# Mutating an antibody against a Vibrio helix-turn-helix protein

The starting design is an antibody Fv set against two helices and the adjoining loops of a helix-turn-helix domain-containing protein from the Vibrio harveyi group. All structures and binding outcomes here are predictions, with no experimental measurements behind them.

Target: MGVDTAIRMGMAKEKLSSSDMAGRCGVVRSTVSRWVNGKTTPSQEQQKEMAEIFRVKYNSFGGVSIRKSKPTYLD

Starting design: VH: EVQLVESGGGLVQPGRSLKLSCLASGSISDDYAMKWIRQAPGKGLEWVASISGYNGLTYYADTVKGRFTISRDNARNTLYLQMTSLRSEDTALYYCAATDTPTPTGEIAFWGPGTVVTVSS VL: EIVLTQSPTTMAASPGEKVTLNCLASSSAGYMTWYQQKSGASPKLWIYGTSNLASGVPNRFSGSGSGTSYSLAISSMEAEDVATYYCLHDQYLRTQTFGAGTKLELK

Modelled complex:
Amino acid sequence: MGVDTAIRMGMAKEKLSSSDMAGRCGVVRSTVSRWVNGKTTPSQEQQKEMAEIFRVKYNSFGGVSIRKSKPTYLD
Amino acid sequence: EVQLVESGGGLVQPGRSLKLSCLASGSISDDYAMKWIRQAPGKGLEWVASISGYNGLTYYADTVKGRFTISRDNARNTLYLQMTSLRSEDTALYYCAATDTPTPTGEIAFWGPGTVVTVSS
Amino acid sequence: EIVLTQSPTTMAASPGEKVTLNCLASSSAGYMTWYQQKSGASPKLWIYGTSNLASGVPNRFSGSGSGTSYSLAISSMEAEDVATYYCLHDQYLRTQTFGAGTKLELK
Repeated sequence: MGVDTAIRMGMAKEKLSSSDMAGRCGVVRSTVSRWVNGKTTPSQEQQKEMAEIFRVKYNSFGGVSIRKSKPTYLD
Repeated sequence: EVQLVESGGGLVQPGRSLKLSCLASGSISDDYAMKWIRQAPGKGLEWVASISGYNGLTYYADTVKGRFTISRDNARNTLYLQMTSLRSEDTALYYCAATDTPTPTGEIAFWGPGTVVTVSS
Repeated sequence: EIVLTQSPTTMAASPGEKVTLNCLASSSAGYMTWYQQKSGASPKLWIYGTSNLASGVPNRFSGSGSGTSYSLAISSMEAEDVATYYCLHDQYLRTQTFGAGTKLELK
């Protein structure tokens, strides 16, 4: 799952508009538009803040997951 | 019911260090953000530092950046503020505070009575 | 960073009088939170999400506003409303800005 998809899914789950997301991230709305359309990628620090906004651990956000080399419960 | 009780304040000389503690009791979740807010004598409220609930992200006011460190020990239900290089401008009543939800708009709903820090020669 | 300007700095009102306290943000805030602090006490959450009263807040209080302009109003002043009122904008964990406060006194 790409970061842009994770952002769109988190915004949908939390019912956040692009304007809401921009306010919470401390950026302008056009920056959020570029993130959700995959034009730019938020920094690691911004991704950690988004994980907080979406009420998830950062290690589960987008494709940034800390996984064991032997995933026993997902297979 | 949530109760917050600060401790560790005192009289210290400029340039010294002090560590504040805040013991949380009652039903406060690890997911809730916690904060330090201070009030100089006769002055308004000033935010000092925050620590988020889900990912432990820390944020600091510019006036304390590089000198203060917020941390929490969820096993002990305790919030800390490590203060170094203290200045007379840091003299204040220091409140421990917590939000009522883990949401981004979480309101500071629980306040301790505060602990007094006096930085004076 | 958003700067909050509260006006007036001090206000006196007679019992029964309508009171309006103002909070002006330097840029669009989206919402505003208000705290009441009585002398010698910790602050209390008073109004959140611009217009929602916290638990135990009398119905004579209301909050309103949008964009850069926000208010706390008391429809009929009572002696127990004597306090300092702070507006707060929480820029979501990054920075948090309190106004300097409005001290409300009984005339």

Numbering is sequential along each chain. Antibody residues are marked heavy or light, and all others are the target's.

In CDR-H2, heavy Ser52, Gly53, Tyr54 and Asn55 hydrogen-bond to the target's Glu52, and the last two also reach the loop from Arg55 to Tyr58. Heavy Leu57, heavy Tyr59 and light Arg94 gather around Glu49, while heavy Pro104 and light Tyr92 rest against Arg24. Each design is compared with the parent, the best design so far.

## 1. Heavy Gly106 to Thr, light Gly30 to Arg

Problem: Neither glycine, in CDR-H3 and CDR-L1 respectively, keeps contact with the target. Briefly: heavy Gly106 to Thr with light Gly30 to Arg, and predicted binding?

Solution: The pair improves it and becomes the parent. Light Arg30 lies along Ser19, Asp20 and Gly23, with a hydrogen bond to Ser19 and a salt bridge to Asp20. Heavy Thr106 makes no lasting contact. Charge pairing is a plausible explanation, though the mutations are not separated here.

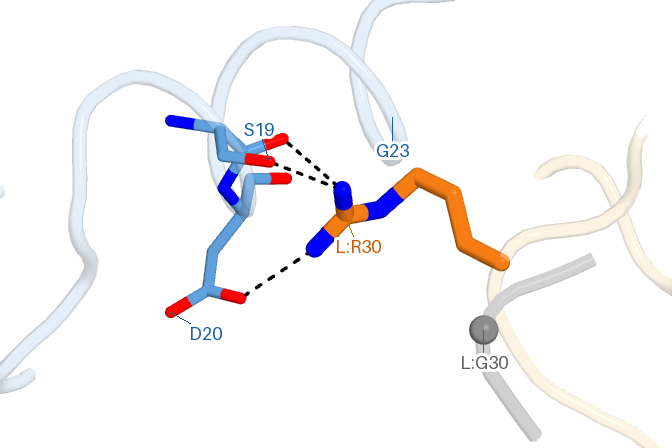
Light Gly30 to Arg beside Ser19, Asp20 and Gly23, with the old side chain gray, the new one orange and target residues blue. Only one of the repeated predictions is pictured each time, with dashes for its possible hydrogen bonds; the text goes by what most predictions agree on, which may be fewer bonds.

## 2. Light Tyr92 to Gly

Problem: In the parent, light Tyr92 of CDR-L3 leans on Ile53. In which direction does glycine push predicted binding?

Solution: Downward, so the parent stays. Light Gly92 only grazes Arg24, the pose shifts, and heavy Gly53 loses its hydrogen bond to Glu52, although its neighbors gain packing there. Having no side chain at all may leave CDR-L3 too loose.

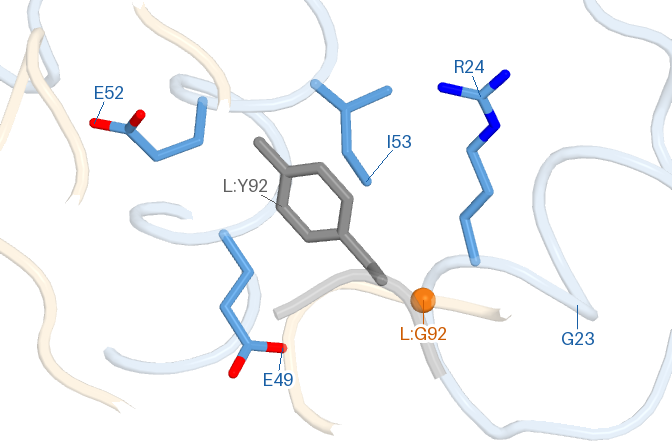
Light Tyr92 to Gly, with Arg24, Glu52 and Ile53.

## 3. Heavy Pro102 to Asn, heavy Pro104 to Leu

Problem: In CDR-H3, heavy Pro102 brushes Arg55, and heavy Pro104 sits against Ile53 and Arg55. How does a design with Asn102 and Leu104 stack up against the parent on predicted binding?

Solution: Behind it, and both are dropped. Heavy Asn102 still brushes Arg55, while heavy Leu104 merely skims Arg24. The shifted pose adds a salt bridge from heavy Asp30 to Lys57. Lost packing or lost loop stiffness could outweigh that gain.

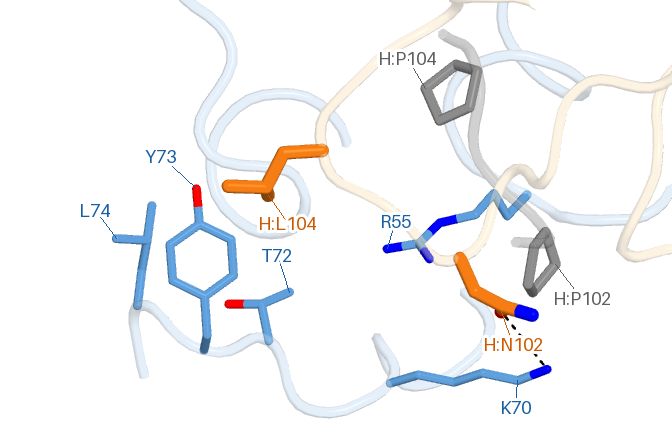
Heavy Pro102 to Asn and Pro104 to Leu, with Arg55 and Lys70.

## 4. Heavy Asn55 to Gln, heavy Thr103 to Glu

Problem: Heavy Asn55 hydrogen-bonds to Glu52 and the backbone of Val56 and Tyr58, and lies against Lys57. Heavy Thr103 just reaches Arg55. Could you say whether Gln55 with Glu103 tends to improve or spoil predicted binding?

Solution: It spoils it badly, leaving no reliable pose, and the parent stands. Glutamine's extra carbon may carry the amide past its partners, but heavy Glu103 could also contribute.

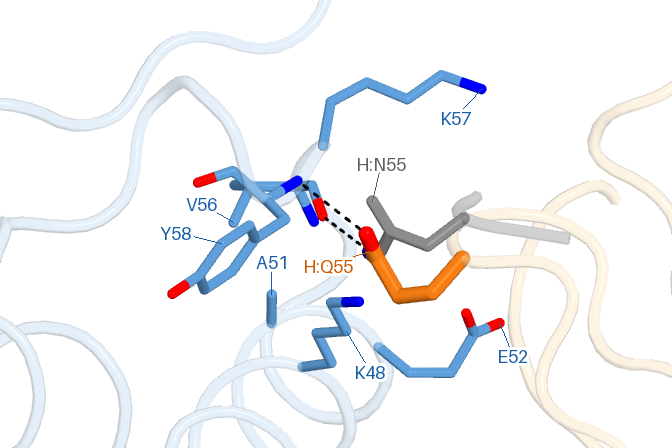
Heavy Asn55 to Gln, with Glu52, Val56, Lys57 and Tyr58.

## 5. Light Arg30 to Ile

Problem: Light Arg30 bonds to Ser19, pairs with Asp20 and touches Gly23. Briefly: isoleucine here, and predicted binding?

Solution: It impairs it, and the complex cannot be placed with confidence. Arginine stays. Isoleucine offers neither charge nor side-chain hydrogen bonds, which this polar helix face probably rewards.

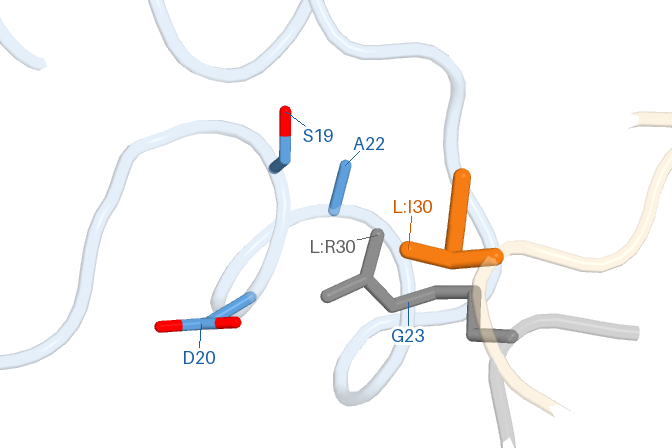
Light Arg30 to Ile, with Ser19, Asp20 and Gly23.

## 6. Heavy Pro102 to Gln

Problem: Heavy Pro102 makes only glancing contact with Arg55. In which direction does glutamine push predicted binding?

Solution: Downward, so proline is kept. Heavy Gln102 makes the same faint contact, so the contacts do not explain the drop. Proline restricts the backbone and may hold CDR-H3 in shape, which would also fit design 3.

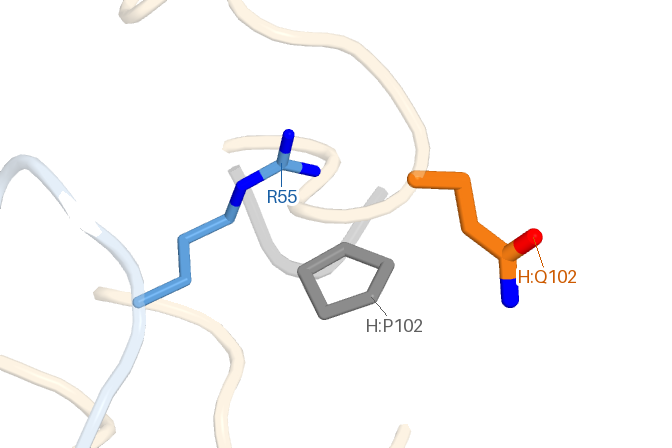
Heavy Pro102 to Gln beside Arg55.

## 7. Heavy Tyr54 to Gly, heavy Pro104 to Tyr

Problem: Heavy Tyr54 covers Glu52, Arg55 and Val56, with backbone hydrogen bonds to Glu52 and Lys57. Heavy Pro104 meets Ile53 and Arg55. How does Gly54 with Tyr104 compare with the parent on predicted binding?

Solution: Far behind it, without a trustworthy pose, and neither is kept. Removing a ring from the middle of the interface is a likely cause, though a bulky heavy Tyr104 may add to the loss.

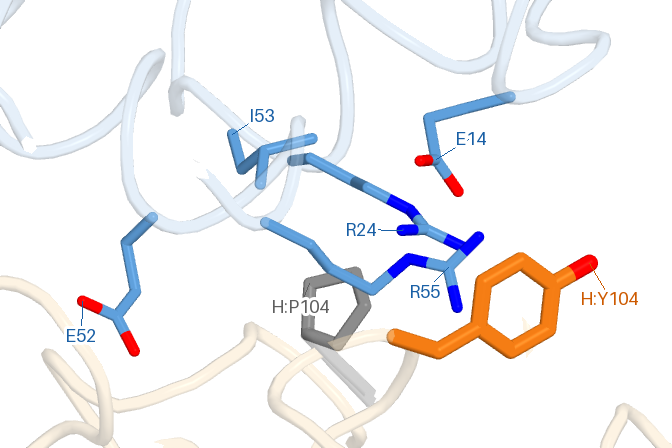
Heavy Pro104 to Tyr, with Arg24, Ile53 and Arg55.

## 8. Heavy Tyr54 to Ser

Problem: Heavy Tyr54 again starts against Glu52, Arg55 and Val56. Does changing it alone to serine tend to improve or spoil predicted binding?

Solution: It spoils it severely, no dependable pose emerges, and tyrosine stays. Serine retains a hydroxyl and could in principle make the same backbone bonds, so the ring's broad surface is probably what is missed.

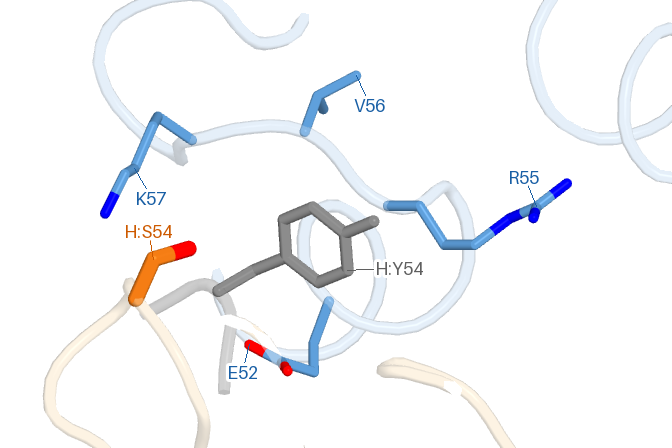
Heavy Tyr54 to Ser, with Glu52, Arg55, Val56 and Lys57.

## 9. Heavy Pro104 to Lys, light Tyr92 to Asn

Problem: Both old residues press on Ile53, and heavy Pro104 also meets Arg55. Briefly: heavy Lys104 with light Asn92, and predicted binding?

Solution: They improve it, giving a new parent. The pose shifts, heavy Lys104 makes a backbone hydrogen bond to Arg24, and heavy Thr103 settles against Arg55. Light Asn92 skims Gly23, Arg24 and Gly26. The loops may fit better this way, but neither mutation can be credited alone.

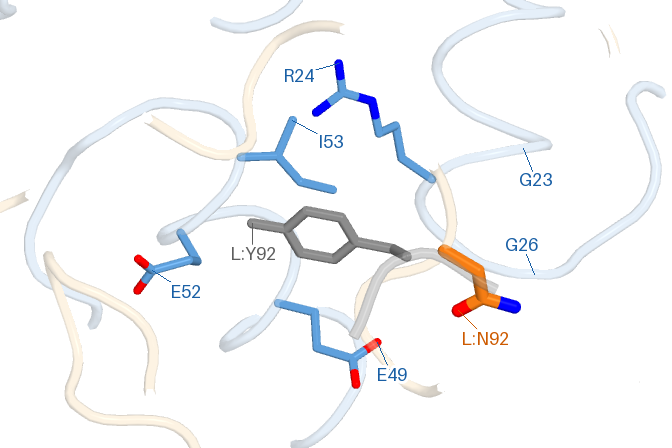
Light Tyr92 to Asn, with Gly23, Arg24, Gly26 and Ile53.

## 10. Heavy Tyr54 to Phe

Problem: Heavy Tyr54 now lies against Glu52 and Arg55. In which direction does phenylalanine push predicted binding?

Solution: Nowhere; it stays about level, and the parent is retained. Heavy Phe54 keeps that packing and the backbone bonds to Glu52 and Lys57. It adds Val56, while heavy Thr103 loses its packing with Arg55. The hydroxyl appears dispensable.

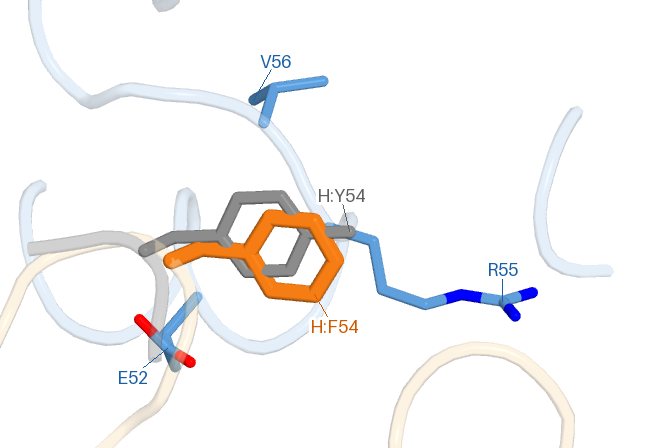
Heavy Tyr54 to Phe, with Glu52, Arg55 and Val56.

## 11. Light Gln91 to Trp

Problem: Light Gln91, in CDR-L3, scarcely reaches Gly23 and Arg24. How does tryptophan stack up against the parent on predicted binding?

Solution: Ahead of it, and this becomes the parent. Light Trp91 spreads over Leu16, Asp20, Gly23 and Arg24, hydrogen-bonding to the Asp20 backbone and, through its own backbone, to Arg24. As the pose shifts, light Leu93 gains a backbone bond with Arg24 and heavy Tyr59 packs against Glu49. The indole probably suits the flat patch beside Gly23, offering both surface and a hydrogen-bond donor.

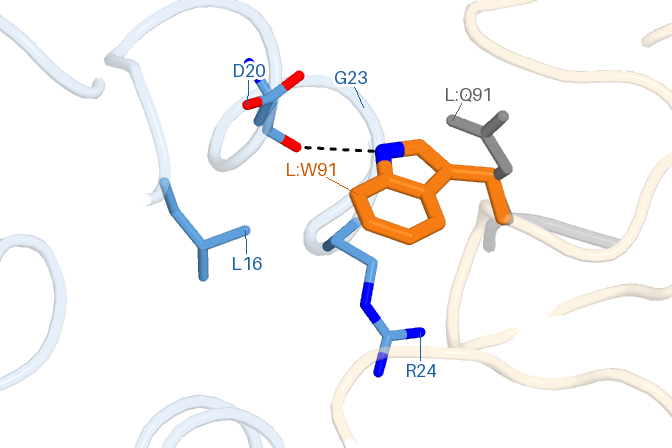
Light Gln91 to Trp, with Leu16, Asp20, Gly23 and Arg24.

## 12. Heavy Asn55 to Thr, light Trp91 to Tyr

Problem: Heavy Asn55 links Glu52 to the Val56–Tyr58 backbone, and light Trp91 covers Leu16, Asp20, Gly23 and Arg24. Would you tell me whether heavy Thr55 with light Tyr91 tends to improve or spoil predicted binding?

Solution: It spoils it greatly, no pose is convincing, and both are discarded. Threonine lacks the amide and tyrosine lacks the indole nitrogen, so either could break a hydrogen-bond network.

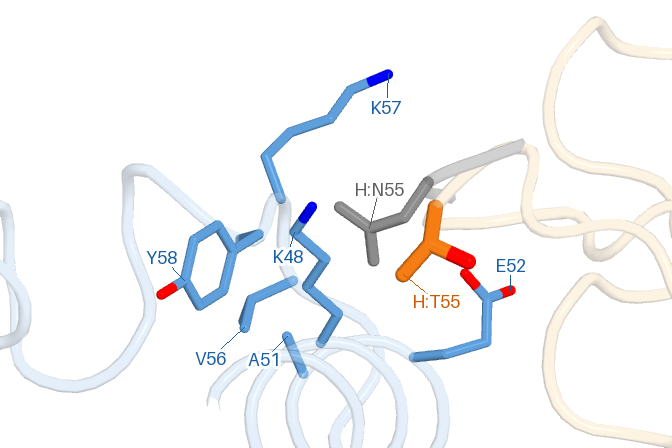
Heavy Asn55 to Thr, with Glu52, Val56, Lys57 and Tyr58.

## 13. Heavy Thr105 to Tyr

Problem: Heavy Thr105, in CDR-H3, has no persistent target contact. Briefly: tyrosine here, and predicted binding?

Solution: It improves it and is carried forward. Heavy Tyr105 only brushes Arg24, but heavy Thr106 and the backbone of heavy Lys104 gain hydrogen bonds to that residue. Heavy Leu57 gains packing with Glu52, while heavy Tyr59 loses it with Glu49. The benefit seems indirect, perhaps from the ring positioning its neighbors.

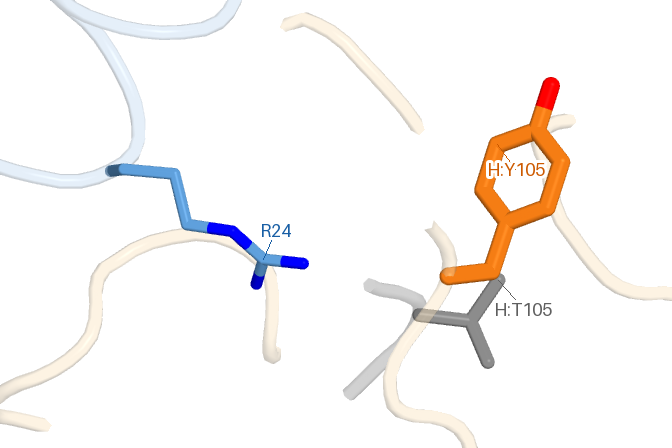
Heavy Thr105 to Tyr beside Arg24.

## 14. Heavy Tyr54 to Leu

Problem: Heavy Tyr54 rests on Glu52 and Arg55, with backbone bonds to Glu52 and Lys57. In which direction does leucine push predicted binding?

Solution: Sharply downward, so tyrosine remains. Heavy Leu54 touches Arg55, Val56 and Lys57 but loses the Glu52 packing and the Lys57 bond. Elsewhere, packing grows at Glu49 and Ile53 and thins at Arg24 and Asp20. Since phenylalanine is tolerated, the site seems to need a flat aromatic ring, with hydrophobicity alone insufficient.

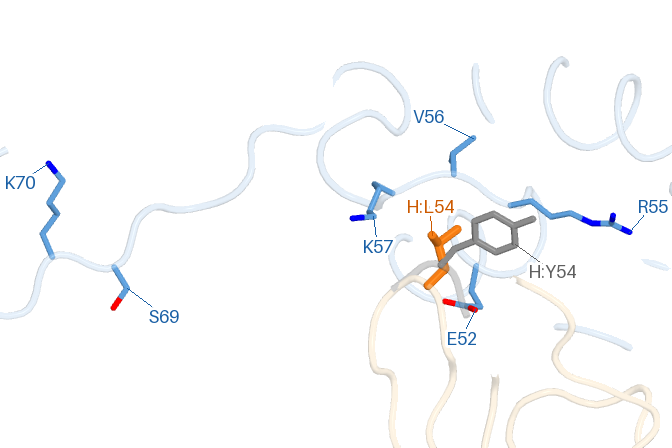
Heavy Tyr54 to Leu, with Glu52, Arg55, Val56 and Lys57.

## 15. Heavy Ser52 to Asp

Problem: Heavy Ser52 nestles against the target's Glu52 and hydrogen-bonds to it. How does aspartate compare with the parent on predicted binding?

Solution: Far behind it, with the pose left uncertain, so serine stays. Aspartate replaces a hydrogen-bond donor with a negative charge, which probably repels Glu52.

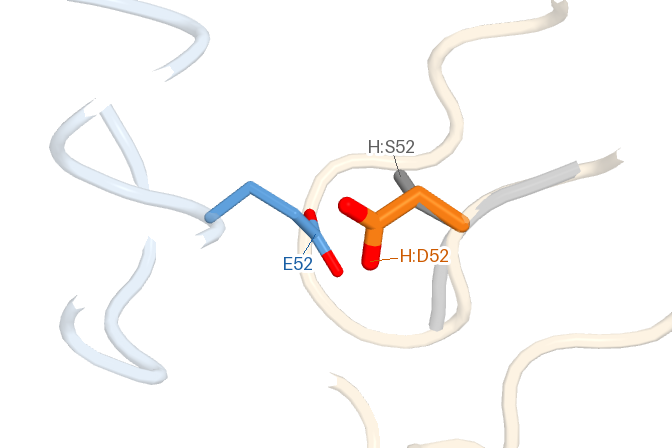
Heavy Ser52 to Asp beside the target's Glu52.

## 16. Heavy Phe110 to Tyr

Problem: Heavy Phe110, at the end of CDR-H3, makes no regular contact with the target. Does tyrosine tend to improve or spoil predicted binding?

Solution: It seems to do neither, and the parent is unchanged. Heavy Tyr110 also stays clear of the target, so its hydroxyl presumably has little to act on.

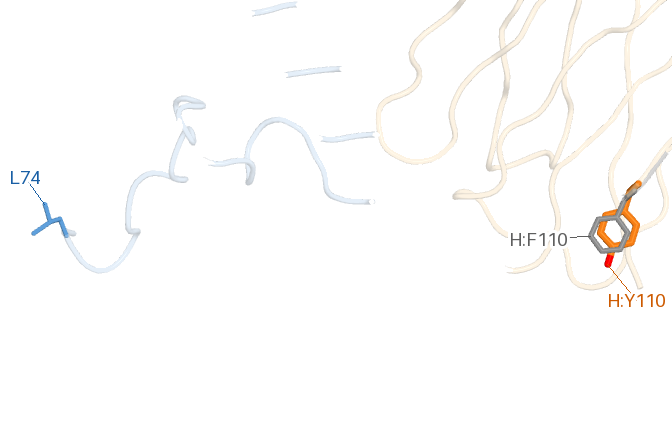
Heavy Phe110 to Tyr, with Leu74.

## 17. Heavy Thr106 to Gly, light Asn92 to Tyr

Problem: Heavy Thr106 now touches and hydrogen-bonds to Arg24, while light Asn92 skims Gly23, Arg24 and Gly26. Briefly: restoring heavy Gly106 and light Tyr92, and predicted binding?

Solution: The pair strongly impairs it and is dropped. Heavy Gly106 loses contact, while light Tyr92 bonds to Arg24 and rests against it and Ile53. Despite gains at Ser19 and a change of packing partner at Glu52, Asp20 loses its salt bridge with heavy Lys104 and its hydrogen bond with light Tyr31. Those losses may explain the fall, but either mutation could cause them.

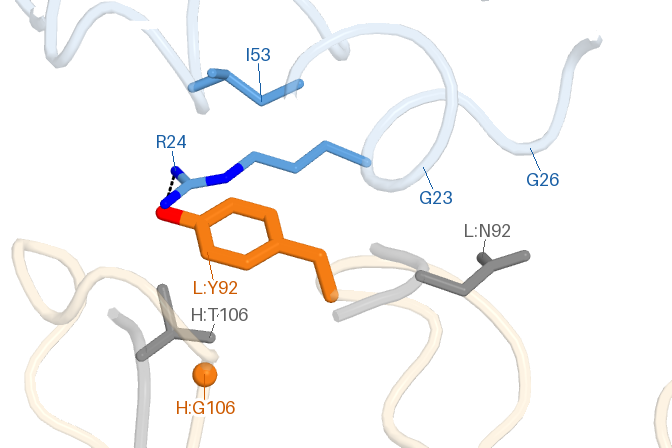
Light Asn92 to Tyr and heavy Thr106 to Gly, with Gly23, Arg24, Gly26 and Ile53.

## The best design

Design 13 is the best overall, with a confidently modelled interface and far better predicted binding than the start. It carries heavy Pro104 to Lys, Thr105 to Tyr and Gly106 to Thr, plus light Gly30 to Arg, Gln91 to Trp and Tyr92 to Asn.

Final design: VH: EVQLVESGGGLVQPGRSLKLSCLASGSISDDYAMKWIRQAPGKGLEWVASISGYNGLTYYADTVKGRFTISRDNARNTLYLQMTSLRSEDTALYYCAATDTPTKYTEIAFWGPGTVVTVSS VL: EIVLTQSPTTMAASPGEKVTLNCLASSSARYMTWYQQKSGASPKLWIYGTSNLASGVPNRFSGSGSGTSYSLAISSMEAEDVATYYCLHDWNLRTQTFGAGTKLELK

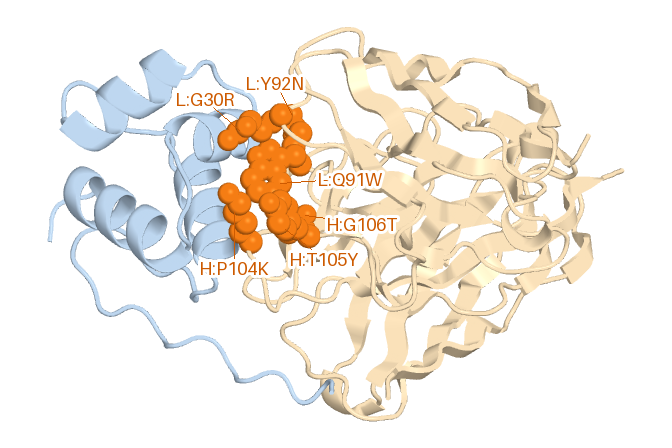
The whole final complex, with the target pale blue, the antibody pale orange and side chains that differ from the start as orange spheres.

## What this target wants

Around Glu52 and the following loop, the predictions favor a small neutral donor at heavy 52 and an aromatic ring at heavy 54. Asparagine looks best at heavy 55, although its replacements are tried only in pairs. Glu49 is met by a positive charge at light 94 and a hydroxyl at heavy 59, neither of them varied.

On the Ser19–Arg24 helix, they favor tryptophan at light 91 and positive side chains near Asp20, supplied by light Arg30 and heavy Lys104. Proline at heavy 102 and tyrosine at heavy 105 appear to help by shaping CDR-H3. Heavy Thr106, which bonds to Arg24, and light Asn92 are supported only in combinations.

The predictions argue against an acid facing Glu52, a small or aliphatic residue at heavy 54, isoleucine at light 30, glycine at light 92, and changes that trade away the bonds to Asp20.